Side-chain swaps in a minibinder against a bacterial nucleotidyltransferase family protein

The surface that the binder covered on this bacterial nucleotidyltransferase family protein ran across helices, strands and loops, mixing hydrophobic side chains with acidic and basic ones. The binder was a helical protein of 72 residues. Every structure and outcome here was computed, and none was measured.

Target sequence: MNFELVLRSLIAEFDRLQIRCAAIGGFALGVLGAPRQTMDLDFLVHRDDLTKLDGALTGLGYRRIVRTENVSQYRHDNEVWGSVDFIHAFRKISLAMLQRAKSYPAFGGAQSVKAVEPEDVIGLKVQAMSNDPARKSQELSDIERLAARYGAKLDWDRVQEFYDLFGLGEEAKKLKDRFGHAQ

Starting binder: MEKERKREERKKAARKMMKNLDDREKFIKLFTEFSRDFNSAIIEKLGISLFDAVLQGDKEGARKVLEEILRQ

Predicted complex (target, then binder):
């Protein structure tokens, strides 16, 4: 996948059609300044914009492979364009993530990409943590890189709320002790 | 055959989670056990939909999200 080409094209359509959308997952991690290699392009999208979204993606040559109440998946026959996944936002938490989403410079400043906030990426990873030590190590590394990048600029109360929700409140205190005071 | 047995075990675990939607501590414990059988990327994507539904008291929505996870 050529991420810059695909994102430039998608962002132009999202702006033109007023599609409420924000990057999530590994790509969002990179946009927020904690990159690691990812093969996926994932978005959170407002449910009410799905008809416009379908028109935009099919106009770029994508085919819709999956549509459920919660997920849309699109594939392109040309590997340069790859695949794009959308999680539908229509409940309180996901709609709030979209509302908080901000634009960040990407590709050396050539583009602005809307992504969920660092606290929301952390929250998504906290709820996704595996008991597998190798997977847990990677999820923790991603969280720590974001915490180090943003430091005192993070909304640590929101980070604490996510961790508390999953019974991990002491881990949030440890994370804040390590990164929240170093500025 | 082994695929079918594993699928039935996962369905049983999902039903147990559905019985405990009102007990946050127990639900989270059961979810942690359940999610071990799935790719963390799937859980990262669909987990927000599940907890969004649970926190809003949308039991039917939570069931549908669990069914979507089971199809992965």
């Amino acid at each position: 996948m050529n991420f810059e080409l695909v994102l430039r094209s998608l962002i132009a359509e999202f702006d033109r059609l007023q599609i409420r959308c924000a990057a999530i997952g590994g790509f969002a991690l990179g946009v927020l300044g904690a990159p690691r290699q990812t093969m996926d392009l994932d978005f959170l999208v407002h449910r009410d914009d799905l008809t416009k979204l379908d028109g935009a993606l099919t106009g770029l040559g994508y085919r819709r492979i999956v549509r459920t109440e919660n997920v849309s998946q699109y594939r392109h026959d040309n590997e340069v364009w790859g695949s794009v996944d959308f999680i539908h936002a229509f409940r309180k938490i996901s709609l709030a993530m979209l509302q908080r989403a901000k634009s960040y410079p990407a590709f050396g400043g050539a583009q602005s990409v809307k992504a969920v906030e660092p606290e929301d990426v952390i929250g998504l990873k906290v709820q996704a943590m595996s008991n597998d030590p190798a997977r847990k190590s990677q999820e923790l590394s991603d969280i720590e890189r974001l915490a180090a990048r943003y430091g005192a600029k993070l909304d640590w109360d929101r980070v604490q709320e996510f961790y508390d929700l999953f019974g991990l409140g002491e881990e949030a205190k440890k994370l804040k002790d390590r990164f929240g005071h170093a500025q | 055959m082994e695929k079918e047995r594993k699928r039935e075990e996962r369905k049983k675990a999902a039903r147990k989670m559905m019985k405990n939607l009102d007990d946050r501590e127990k639900f989270i414990k059961l979810f942690t056990e359940f999610s071990r059988d799935f790719n963390s990327a799937i859980i990262e994507k669909l987990g927000i939909s599940l907890f969004d539904a649970v926190l809003q008291g949308d039991k039917e929505g939570a069931r549908k999200v669990l069914e979507e996870i089971l199809r992965q």

The binder's third helix initially made most of the contacts, reaching target D42 and D85, the stretch from R91 to S94, and L165 and F166. Each variant was compared with the template, meaning the best design up to that point.

1. Going by the model, I to W at position 28, S to W at position 35 and I to H at position 43 together likely diminished binding. Binder I28 had rested against target L165 and F166, whereas W28 reached only F166. W35 found target N131, but H43 lost the isoleucine's contact with target A128 and its backbone hydrogen bond to Q127. No single swap could be blamed, and the starting design remained the template.

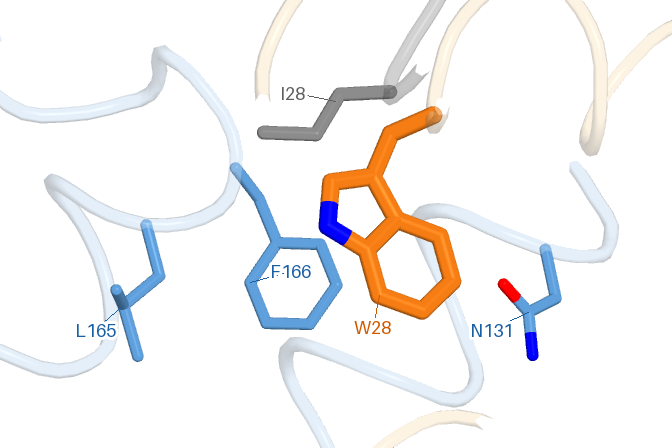
I to W at position 28 near target N131, L165 and F166, with the old side chain gray, the new one orange and target residues blue. In every panel, a dashed line is a polar contact in that particular model; some don't hold up in repeat predictions, and the text doesn't count them.

2. R to S at position 36: predicted binding deteriorated versus the template. In the second helix, the arginine had leaned on target N131, and the serine touched both S130 and N131. However, binder I43 and E44 lost their backbone hydrogen bonds to target Q127, so any cost may have arisen away from the swap itself. It was dropped.

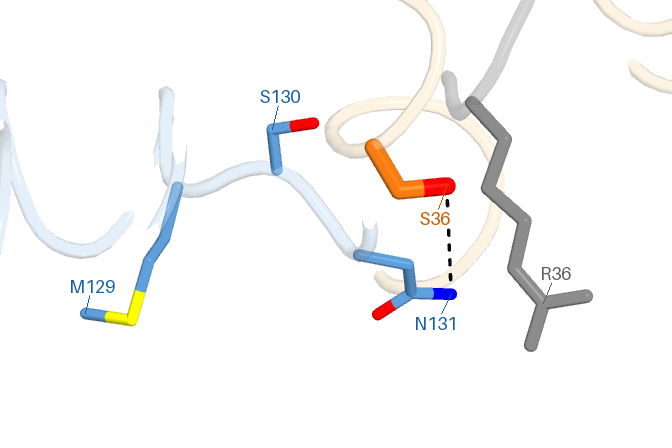
R to S at position 36, with target M129, S130 and N131.

3. E to Q at position 68 was expected to leave binding about as it was. This fourth-helix residue kept its hydrogen bond to target T68 but lost the one to N70, while binder K64 lost its salt bridge to target E69. Neither those interactions nor the negative charge seemed essential. The template kept its glutamate.

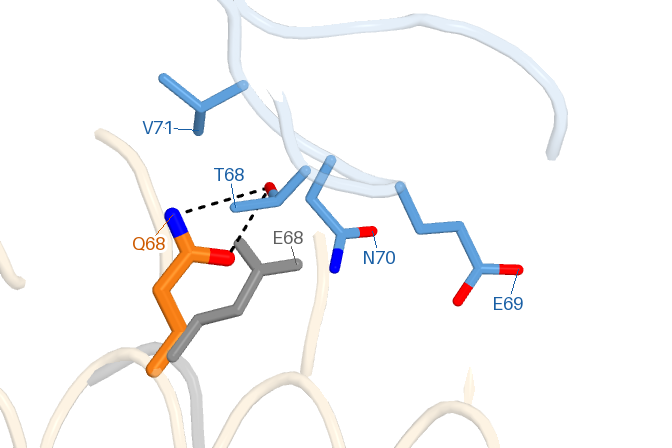
E to Q at position 68, beside target T68, E69, N70 and V71.

4. In the model, F to E at position 51 made the binder far less sticky toward the target. The phenylalanine, in the third helix, had lain against target F166, and the variant had no reliable docked arrangement. Trading an aromatic ring for a charge that is costly to bury was a plausible cause. F51 stayed.

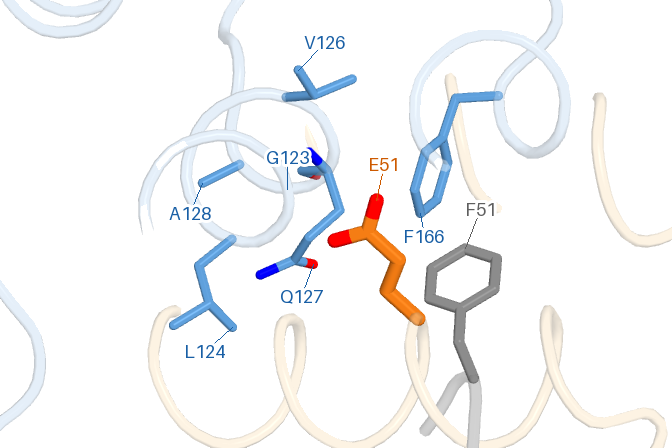
F to E at position 51, overlaid on the template's pose, with target L124, Q127 and F166 among its neighbours.

5. M to L at position 17 was predicted to enhance affinity over the template. Neither side chain made steady contact with the target from this first-helix site. Elsewhere, binder F31 settled against target N131, and binder T32 touched P133 and hydrogen-bonded to the S130 backbone, although binder I43 and E44 lost their backbone bonds to Q127. Leucine may have adjusted how the binder's own helices sat together. This variant became the template.

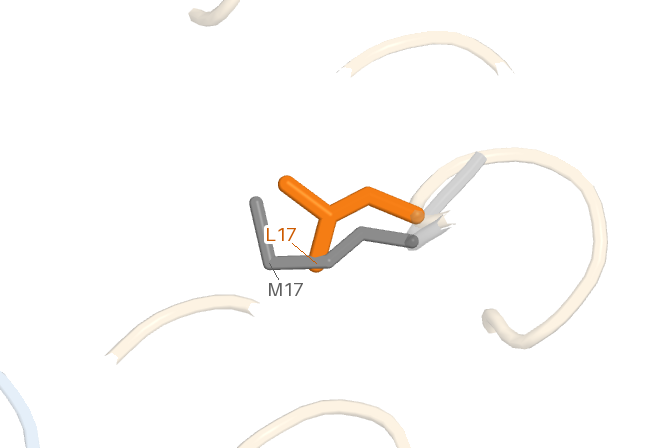
M to L at position 17, with no target residue close enough to draw.

6. Basically, G to A at position 47 pushed predicted binding downward. The third-helix glycine had grazed target Q127, and the alanine brushed both Q127 and N131. The binder shifted, its I42 gaining target V66 and V71 while its T32 lost S130 and P133 and its S40 lost a hydrogen bond to D132. The extra methyl group apparently did not suit this template's seating, and it was not kept.

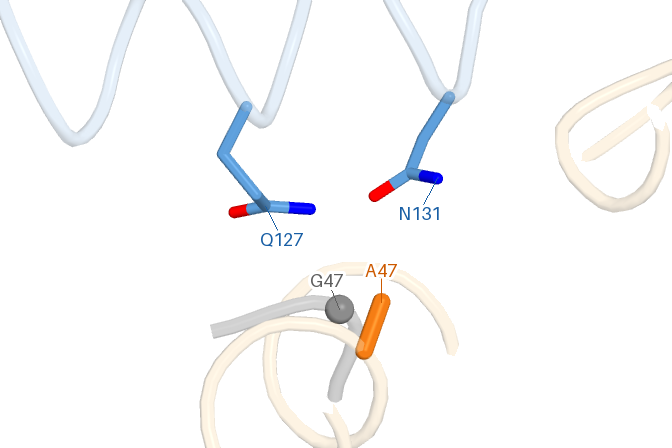
G to A at position 47, next to target Q127 and N131.

7. The model indicated that F to M at position 31 likely diminished binding sharply. The second-helix ring had pressed on target N131, but the methionine went to F166 instead. Binder T32 also moved to F166, leaving S130 and P133, and binder S40 let go of D132. A flat, rigid ring may have held this helix in place better than a flexible chain could. The swap was discarded.

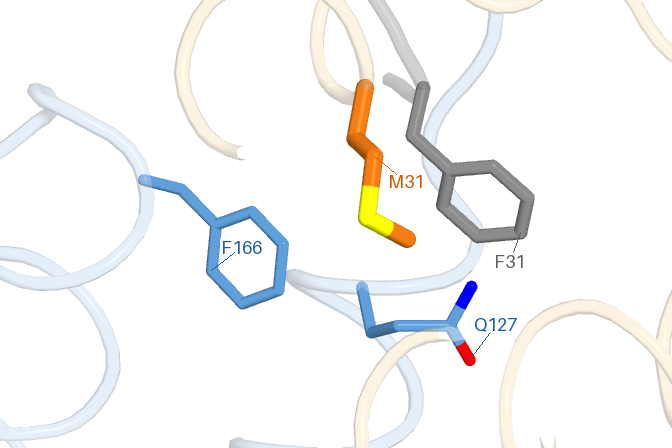
F to M at position 31, with the old binder overlaid on the new pose near target Q127 and F166.

8. A to G at position 53: computed binding fell far below the template's. The alanine's methyl group had met target R91, and without it the model could not place the binder with confidence. Glycine also makes a helix more flexible, so the swap may have both removed a contact and loosened the third helix. A53 was retained.

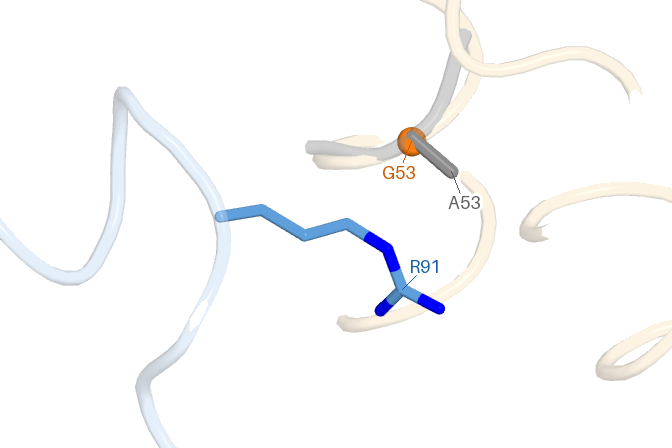
A to G at position 53, beside target R91.

9. L to Q at position 55 was expected to weaken binding. From the third helix, the leucine had bridged target I93 and L165, while the glutamine only skimmed L165. Binder E44 also traded target R135 for K125, Q127 and A128, and binder F51 lost N131. A polar amide was probably a poor match for that greasy patch, and the template was unchanged.

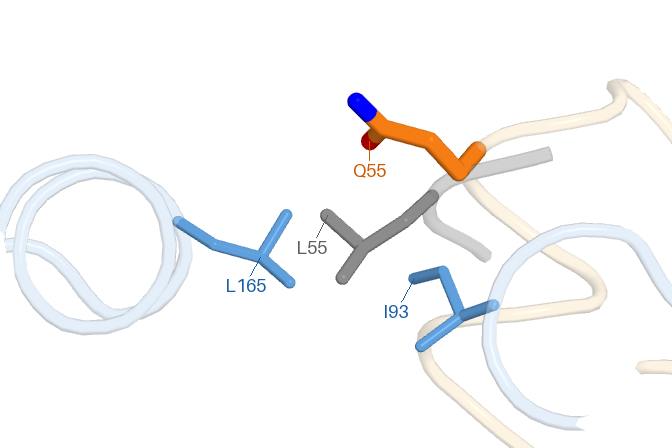
L to Q at position 55, with target I93 and L165.

10. As modelled, F to L at position 31, L to K at position 46 and L to R at position 55 left the binder much less sticky. The original residues had covered target N131, V71, and I93 with L165, respectively, and no dependable pose emerged for the variant. Placing charges against hydrophobic partners was a likely problem, as was losing the ring, but the effects could not be separated. None was adopted.

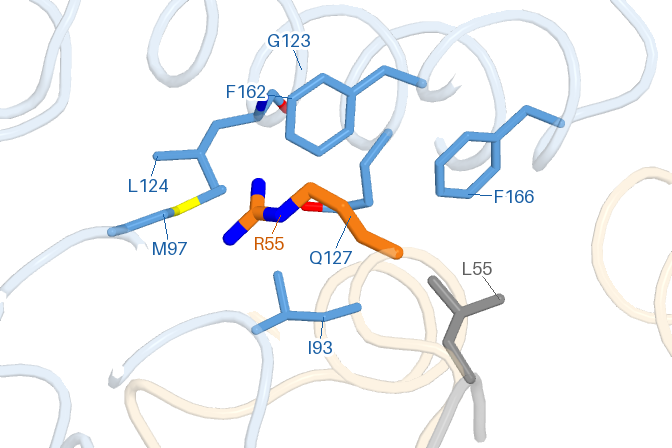
L to R at position 55, overlaid on the template's pose, amid target residues including I93, M97, F162 and F166.

11. E to M at position 44, F to L at position 51 and K to Y at position 64 were together predicted to reduce affinity greatly. Binder E44 had formed a salt bridge with target R135, whereas M44 lay against G25. Binder L51 kept target F166 but lost N131, and Y64 rested on target E69, which the lysine had hardly reached. Losing the polar partner for R135, the ring, or both may have mattered. The template stood.

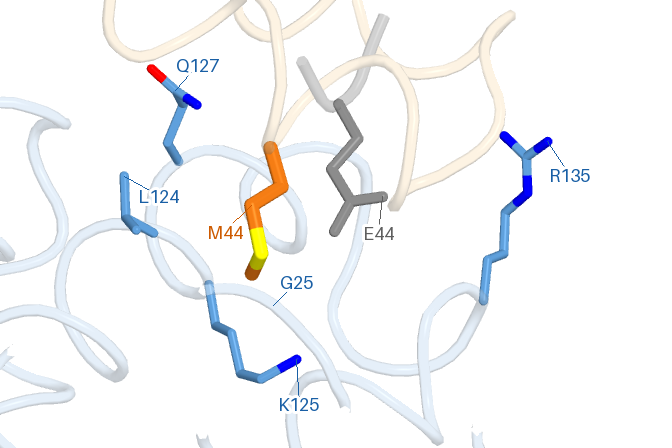
E to M at position 44, with target G25, L124, K125, Q127 and R135.

12. K to A at position 26 with R to K at position 36 essentially pushed predicted binding nowhere. In this template, neither second-helix position held a steady target contact before or after. The pair was tolerated, unlike the earlier serine at 36, perhaps because lysine kept a long, positive side chain. It was not carried forward.

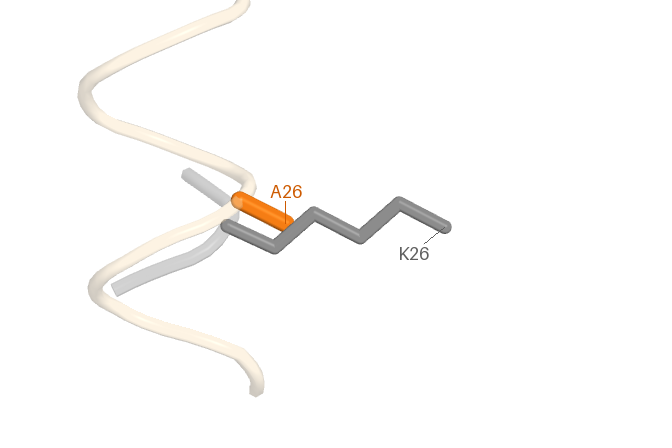
K to A at position 26, with no target residue near enough to show.

13. By the model's account, L to E at position 46, S to Q at position 49 and Q to L at position 56 likely cut binding severely. Binder L46 had contacted target V71, S49 had sat against N70, and Q56 had touched R91 and hydrogen-bonded to the K92 backbone. The variant's placement was too uncertain to interpret. Charge beside a valine, extra bulk at 49 and a lost hydrogen bond were all possible causes, and the set was rejected.

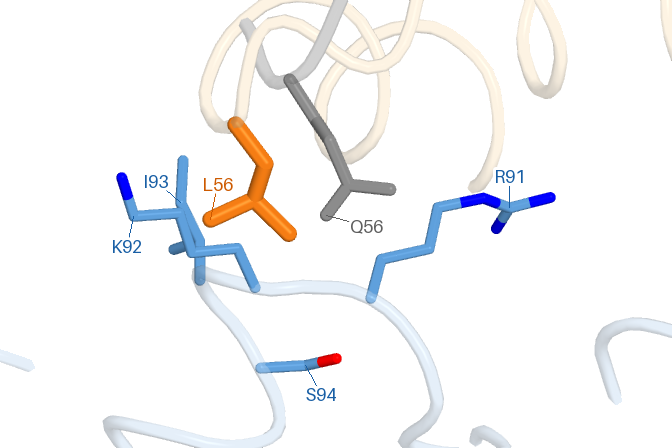
Q to L at position 56, overlaid on the template's pose, with target R91, K92, I93 and S94.

14. T to S at position 32, E to Q at position 44 and G to A at position 47: predicted binding improved over the template. Binder S32 hydrogen-bonded to the backbone of target N131, where threonine had used S130. Binder Q44 replaced the salt bridge to target R135 with a hydrogen bond, removing a negative charge near target E139. Binder A47 again brushed Q127 and N131, and L55 gained F166. Alanine alone had been unfavorable at 47, so its effect seemed to depend on the accompanying swaps. All three entered the template.

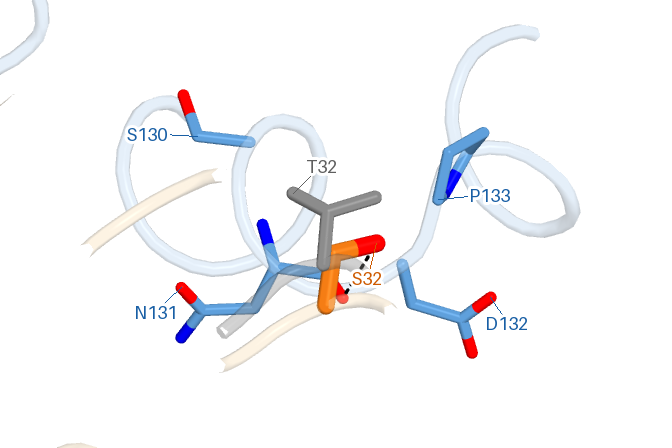
T to S at position 32, by target S130, N131, D132 and P133.

15. K to F at position 45, F to M at position 51 and D to I at position 52 were expected to weaken binding drastically. Binder K45 had formed salt bridges with target D42 and D85, and F51 had touched Q127, N131 and F166. Binder D52 had hydrogen-bonded to target S94 and the backbone of I93 and S94. No trustworthy complex was obtained, plausibly because phenylalanine and isoleucine could not supply those polar interactions, though the lost ring could also have contributed. Nothing was kept.

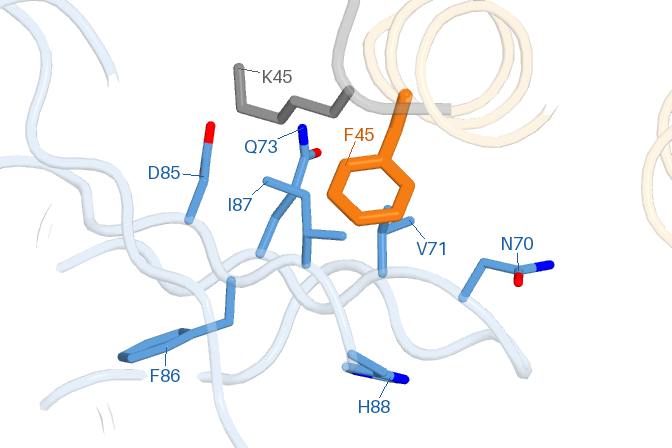
K to F at position 45, overlaid on the template's pose, near target residues including Q73, D85 and I87.

16. In the prediction, A to V at position 14 and L to A at position 70 made the binder stickier. These sites, in the first and fourth helices, had no steady target contact before or after. Binder N39 gained a hydrogen bond to target D132, I42 met V71, and A47 formed a backbone hydrogen bond to Q127, while binder R24 left L165 and Q56 lost its bond to K92. The effect was presumably indirect, and both swaps were kept.

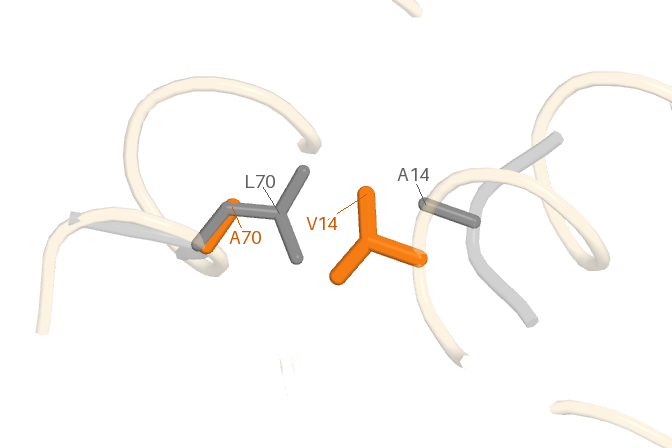
A to V at position 14 and L to A at position 70, with no target residue within drawing range.

Variant 16 was the best design overall, with a confidently modelled interface and predicted binding far better than the start. It carried L17, S32, Q44, A47, V14 and A70.

Final binder: MEKERKREERKKAVRKLMKNLDDREKFIKLFSEFSRDFNSAIIQKLAISLFDAVLQGDKEGARKVLEEIARQ

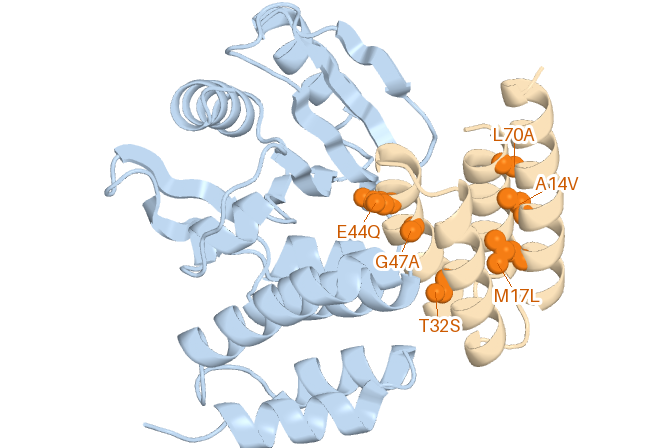
The whole final complex, with the target pale blue, the binder pale orange and side chains that differ from the start as orange spheres.

The predictions favored a binder anchored by its third helix, with F51 against target F166, a hydrophobic L55 over I93 and L165, and A53 against R91. In the second helix they favored the ring of F31 against target N131. Single swaps supported each of those choices.

The models also favored a positive K45 facing target D42 and D85, a hydrogen-bond-accepting D52 at I93 and S94, a hydrophobic L46 on V71, and a neutral, polar Q44 by R135, though these were only changed in groups. Binder I48 lay against target I87 and L124 but was never varied. Alanine at 47 was favored only in combination with S32 and Q44, and swaps away from the interface, such as L17, could also raise predicted affinity.

The changes to avoid, by these predictions, were polar or charged residues on the hydrophobic patches, loss of either aromatic ring, glycine at 53, and greasy replacements for the charged anchors.